Side-chain replacements in a minibinder against NAD(P)H-dependent oxidoreductase subunit E

The starting design is an 88-residue helical minibinder that sits with three of its helices against bacterial NAD(P)H-dependent oxidoreductase subunit E. All structures and binding effects described here are computed, not measured.

Target sequence: MRRNSMDEQELTQIIERNKIEQNGLIAMLYEVQSKMGYLPEAALKLISKNTGRSLIDIYSVASFYNAFSLSPRGKHIIKVCMGTACHVRGAVPILGELQRKLEIKTGETTDDKQFTLETVNCLGACALGPIVVIDDNYHVNTRAQKINAILAKYSQIHDDENEAME

Starting design: SEEEQRAIRRMVFERQLDRLIERAAKGELSEEEIAAMLRKILYEHPSLPVEDKREVMESLFEKYPLSEETKALMRKILRTVERVRAEN

Binder helix 1 lies along the target's Leu123–Ala125 loop, Leu128 and Asp136–Tyr138. Helix 2 crosses target Ile26, Ala27, Tyr30 and Tyr65, while helix 4 reaches a charged patch around target Glu21 and Glu31. Each design modifies the template, meaning the best design so far. Replacements always refer to the binder.

For Arg39Glu/Lys40Leu, predicted binding is much lower. Arg39 rests against target Ala27 and Tyr30, whereas Glu39 loses Tyr30 and only grazes the neighboring surface. Leu40 trades target Ala67 for Ile26, Tyr65 and Phe68. A carboxylate probably suits this largely nonpolar patch poorly, though either replacement could be responsible.

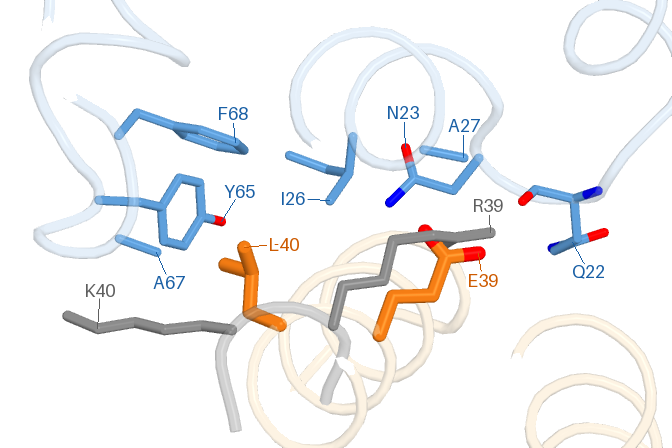
Arg39Glu/Lys40Leu near target Ile26, Ala27, Tyr65 and Phe68, with old side chains gray, new ones orange and target residues blue. In every panel, a dashed line is a polar contact in that particular model; the discussion ignores those that don't recur across predictions.

As a result of Ile8Asn/Glu87Gln, predicted affinity decreases sharply. Ile8 nestles against target Leu128 and Tyr138, but polar Asn8 makes only glancing contact, and the binder shifts on the target. Position 87 is peripheral in both designs, so lost hydrophobic contact at position 8 is the likelier cause.

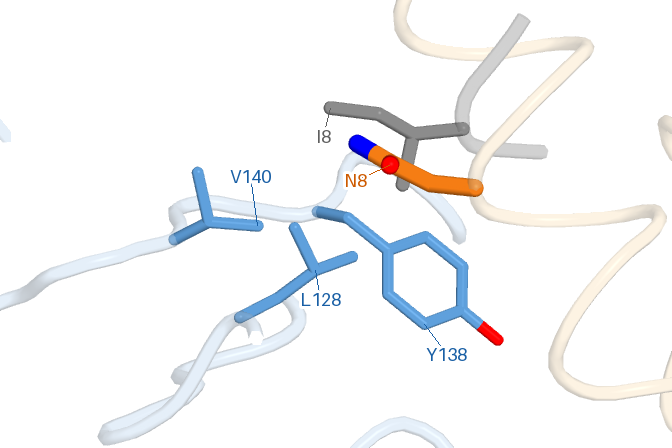
Ile8Asn beside target Leu128, Tyr138 and Val140.

Of the template and the Arg15Phe/Glu44Asp variant, the better predicted binder is the variant. Arg15 meets only target Gly124, while the Phe15 ring spreads over Cys122, Leu123 and Gly124. Asp44 forms a salt bridge with target Lys79, which Glu44 merely brushes. Both may contribute, and both enter the template.

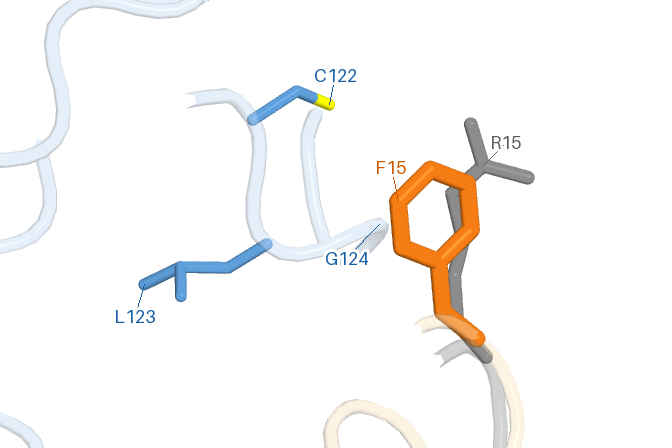
Arg15Phe beside target Cys122, Leu123 and Gly124.

Should Ile8Met/Val12Ile be made, recognition of the target is expected to deteriorate. Met8 keeps target Leu128 and Tyr138 and adds Val140, and Ile12 meets target Leu123 and Tyr138 as Val12 does. The contacts do not explain the decline.

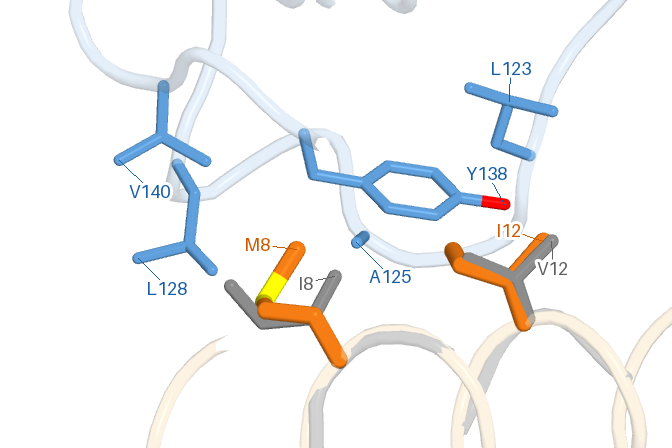
Ile8Met/Val12Ile among target Leu123, Leu128, Tyr138 and Val140.

Relative to the template, Gln5Asn/Phe15Asp seems to disfavor complex formation in the model. Asn5 preserves the hydrogen bond from Gln5 to the backbone of target Tyr138. Asp15, however, gives up target Cys122 and Leu123 and retains only Gly124, which points to the missing ring as the main cost.

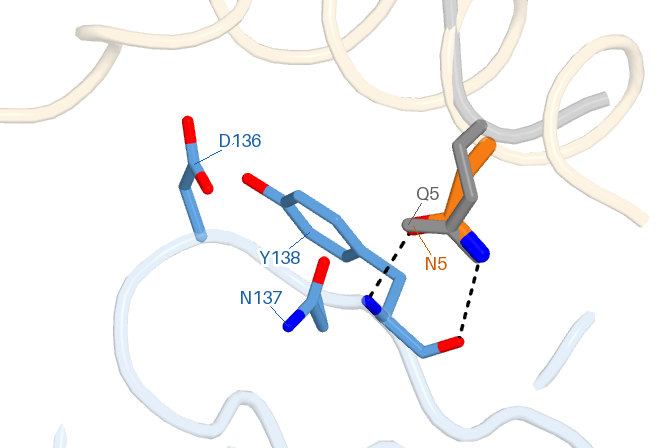
Gln5Asn beside target Asp136, Asn137 and Tyr138.

Val12Trp/Val84Glu is a large predicted loss for binding. Trp12 has the same partners as valine, target Leu123 and Tyr138, but its bulk may disturb nearby binder Arg9, which loses its hydrogen bond to target Asn137. Glu84 puts a negative charge against target Glu31, where valine is neutral. Crowding and repulsion are both plausible.

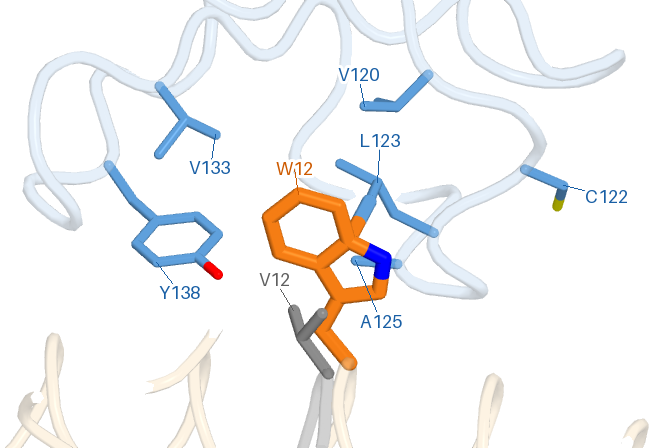
Val12Trp near target Leu123, Ala125 and Tyr138.

For Glu31Asp/Tyr43Arg, predicted binding is essentially steady. Binder Asp31 keeps the hydrogen bond to target Gln22. Arg43 stays against target Tyr30 and exchanges Ser34 for Ala67, hydrogen-bonding to its backbone. Both positions appear tolerant, and the template is unchanged.

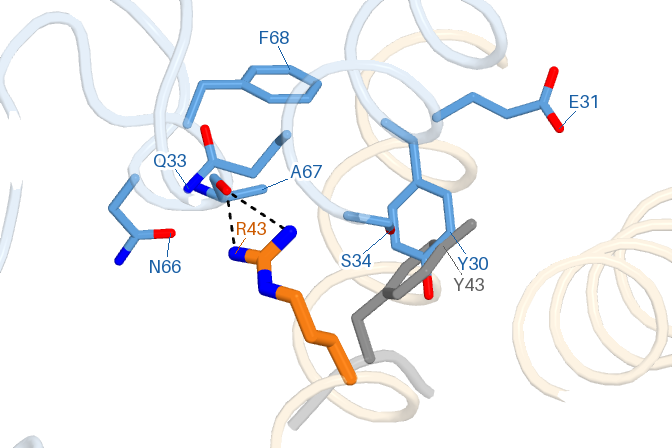
Tyr43Arg near target Tyr30, Ser34 and Ala67.

As a result of Arg39Tyr/Thr80Asn, predicted affinity increases. Tyr39 holds arginine's contacts with target Ala27 and Tyr30 and adds Ile26, and binder Glu32 and Glu33 settle against target Tyr65. Asn80 only skims a surface that Thr80 does not steadily reach. An aromatic ring on the nonpolar patch is thus the likelier source of the gain. Both replacements are carried forward.

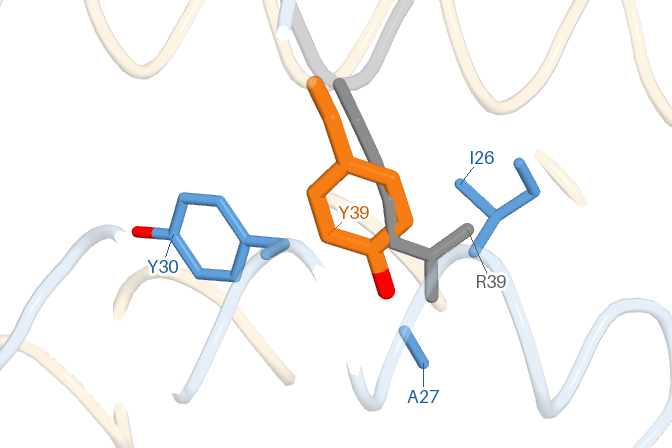
Arg39Tyr beside target Ile26, Ala27 and Tyr30.

Of the template and the Arg9Lys/Pro46Val/Arg83Tyr variant, the better predicted binder is the template, by a wide margin. Arg9 forms a salt bridge with target Asp136 and hydrogen-bonds to its backbone and to Asn137. Lys9 keeps the charge but none of these bonds, suggesting that the branched guanidinium group matters. Val46 also loosens proline's contact with Asp136, and Tyr83 forfeits a salt bridge to target Glu31.

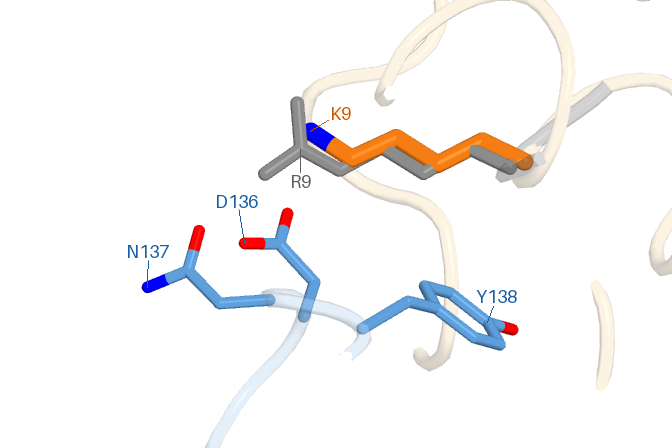
Arg9Lys beside target Asp136, Asn137 and Tyr138.

Should Arg9Asn/Arg83Gln be made, recognition is expected to deteriorate. Asn9 hydrogen-bonds to target Asp136 but lacks the salt bridge and the bonds to its backbone and to Asn137. Gln83 escapes the like charge of target Arg17 but also leaves Glu31. Both arginines may therefore be useful.

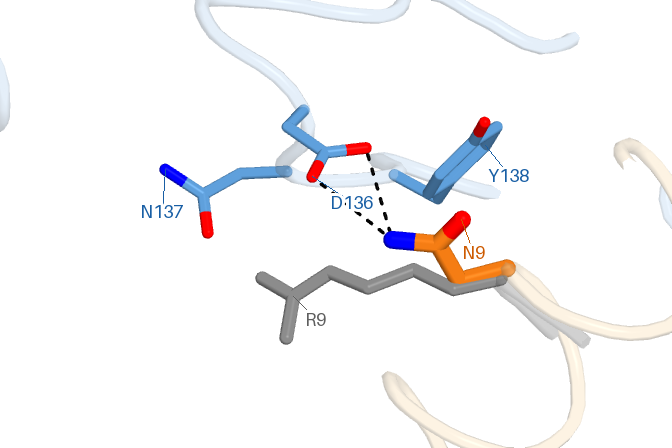
Arg9Asn beside target Asp136, Asn137 and Tyr138.

Relative to the template, Arg9His/Glu31Thr appears to disfavor the modelled complex. His9 hydrogen-bonds to target Asp136 and its backbone, yet lacks the salt bridge and the link to Asn137. Binder Thr31 drops the hydrogen bond to target Gln22. Every substitute for Arg9 accompanies a decline, although none is tested alone.

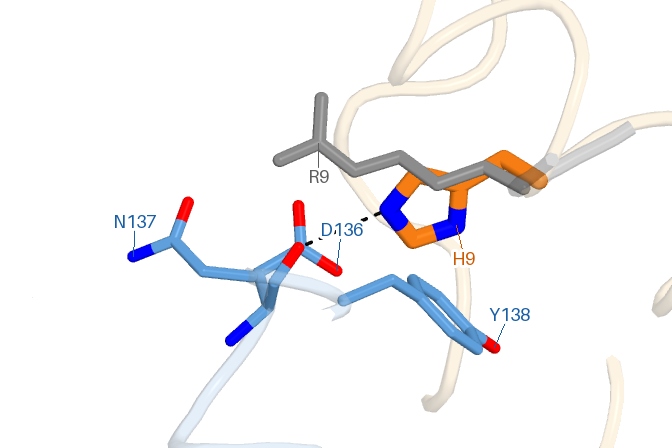
Arg9His beside target Asp136, Asn137 and Tyr138.

Glu31Asp/Glu87Ala is predicted to be about binding-neutral. Binder Asp31 again preserves the bond to target Gln22. Ala87 removes both a salt bridge with target Lys35 and a like-charge approach to target Glu31, effects that may cancel. The template stands.

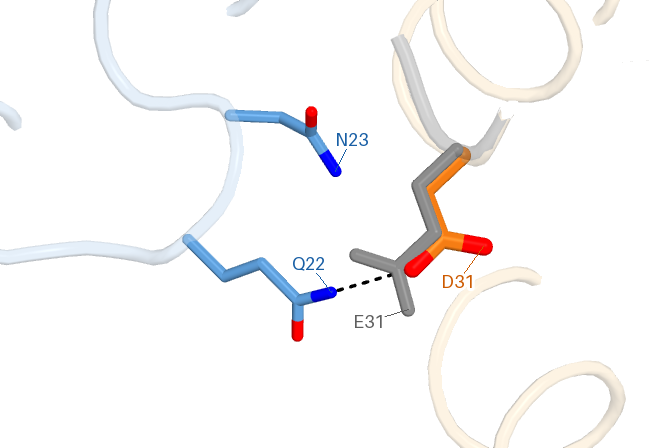
Binder Glu31Asp beside target Gln22 and Asn23.

For Phe15Glu/Asn80Arg, predicted binding is lower. Arg80 goes well beyond the light touch of asparagine, forming salt bridges with target Glu21 and Glu31 and a hydrogen bond to Asn18. Glu15, like Asp15, retains only target Gly124. The new polar contacts apparently fail to repay the loss of the ring.

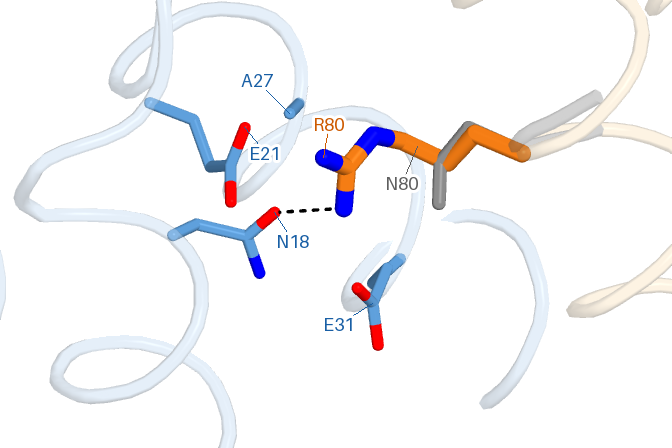
Asn80Arg among target Asn18, Glu21, Ala27 and Glu31.

As a result of Ala36Phe/Tyr39Leu/Ser47Asn, predicted affinity decreases. Leu39 keeps tyrosine's partners, and Asn47 keeps serine's hydrogen bonds to target Asp136. Phe36 adds target Tyr30 and Ala67 to alanine's Ile26 and Tyr65, but binder Glu32 and Glu33 leave Tyr65. The larger side chain may wedge helix 2 out of place, although the smaller residue at 39 could also matter.

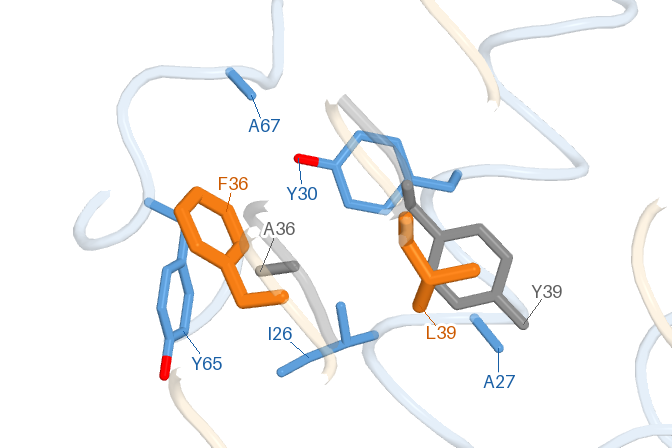
Ala36Phe/Tyr39Leu near target Ile26, Ala27, Tyr30, Tyr65 and Ala67.

Of the template and the Glu31Ser/Ala35Thr/Tyr43Ser variant, the better predicted binder is the variant. Binder Ser31 keeps the hydrogen bond to target Gln22 and adds another to Asn23. Thr35 also hydrogen-bonds to Asn23, which alanine only touches, and reaches Ile26. Ser43 largely relinquishes target Tyr30 and Gln33. The hydroxyl groups around Asn23 plausibly outweigh that loss, and all three replacements are kept.

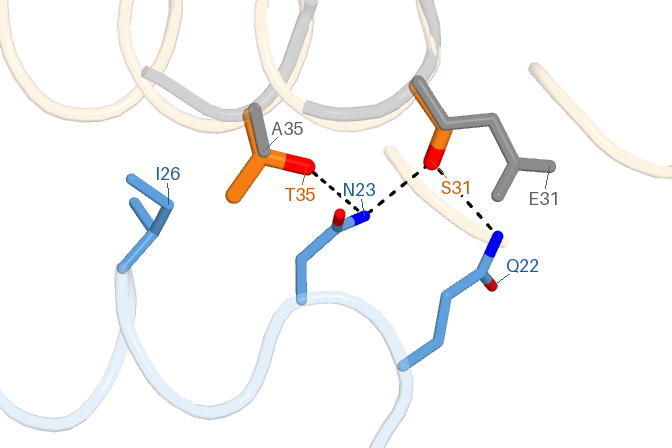
Binder Glu31Ser/Ala35Thr beside target Gln22, Asn23 and Ile26.

The best design overall combines Arg15Phe/Glu31Ser/Ala35Thr/Arg39Tyr/Tyr43Ser/Glu44Asp/Thr80Asn. It is predicted to bind far better than the starting design, with a confidently modelled interface.

Final design: SEEEQRAIRRMVFEFQLDRLIERAAKGELSSEEITAMLYKILSDHPSLPVEDKREVMESLFEKYPLSEETKALMRKILRNVERVRAEN

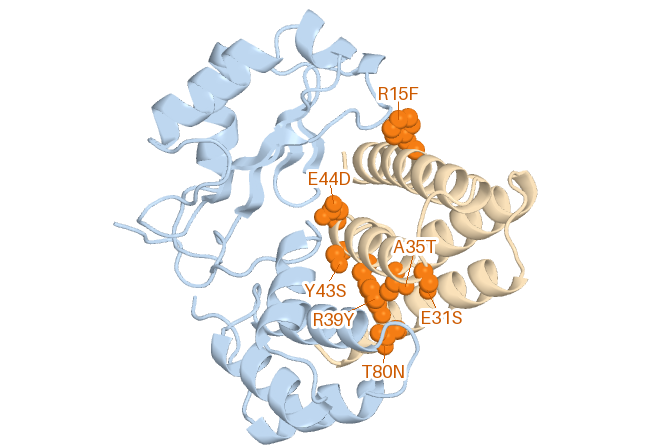
The final complex, with the target pale blue, the binder pale orange and side chains that differ from the start as orange spheres.

On binder helix 1, the predictions favor compact hydrophobic Ile8 and Val12 against target Leu123, Leu128 and Tyr138, an aromatic ring at 15 over target Cys122–Gly124, and arginine at 9 to engage target Asp136 and Asn137. On helix 2, they favor a small residue at 36 and tyrosine at 39 against the target's Ile26 patch, hydrogen-bonding Ser31 and Thr35 at target Gln22 and Asn23, and Asp44 opposite target Lys79. Binder positions 43 and 87 appear permissive.

The predictions argue against acidic residues at binder positions 15, 39 and 84, a polar residue at 8, extra bulk at 12 or 36, and loss of Arg9 and perhaps Arg83. Because replacements are always made in combination, each of these preferences remains an inference.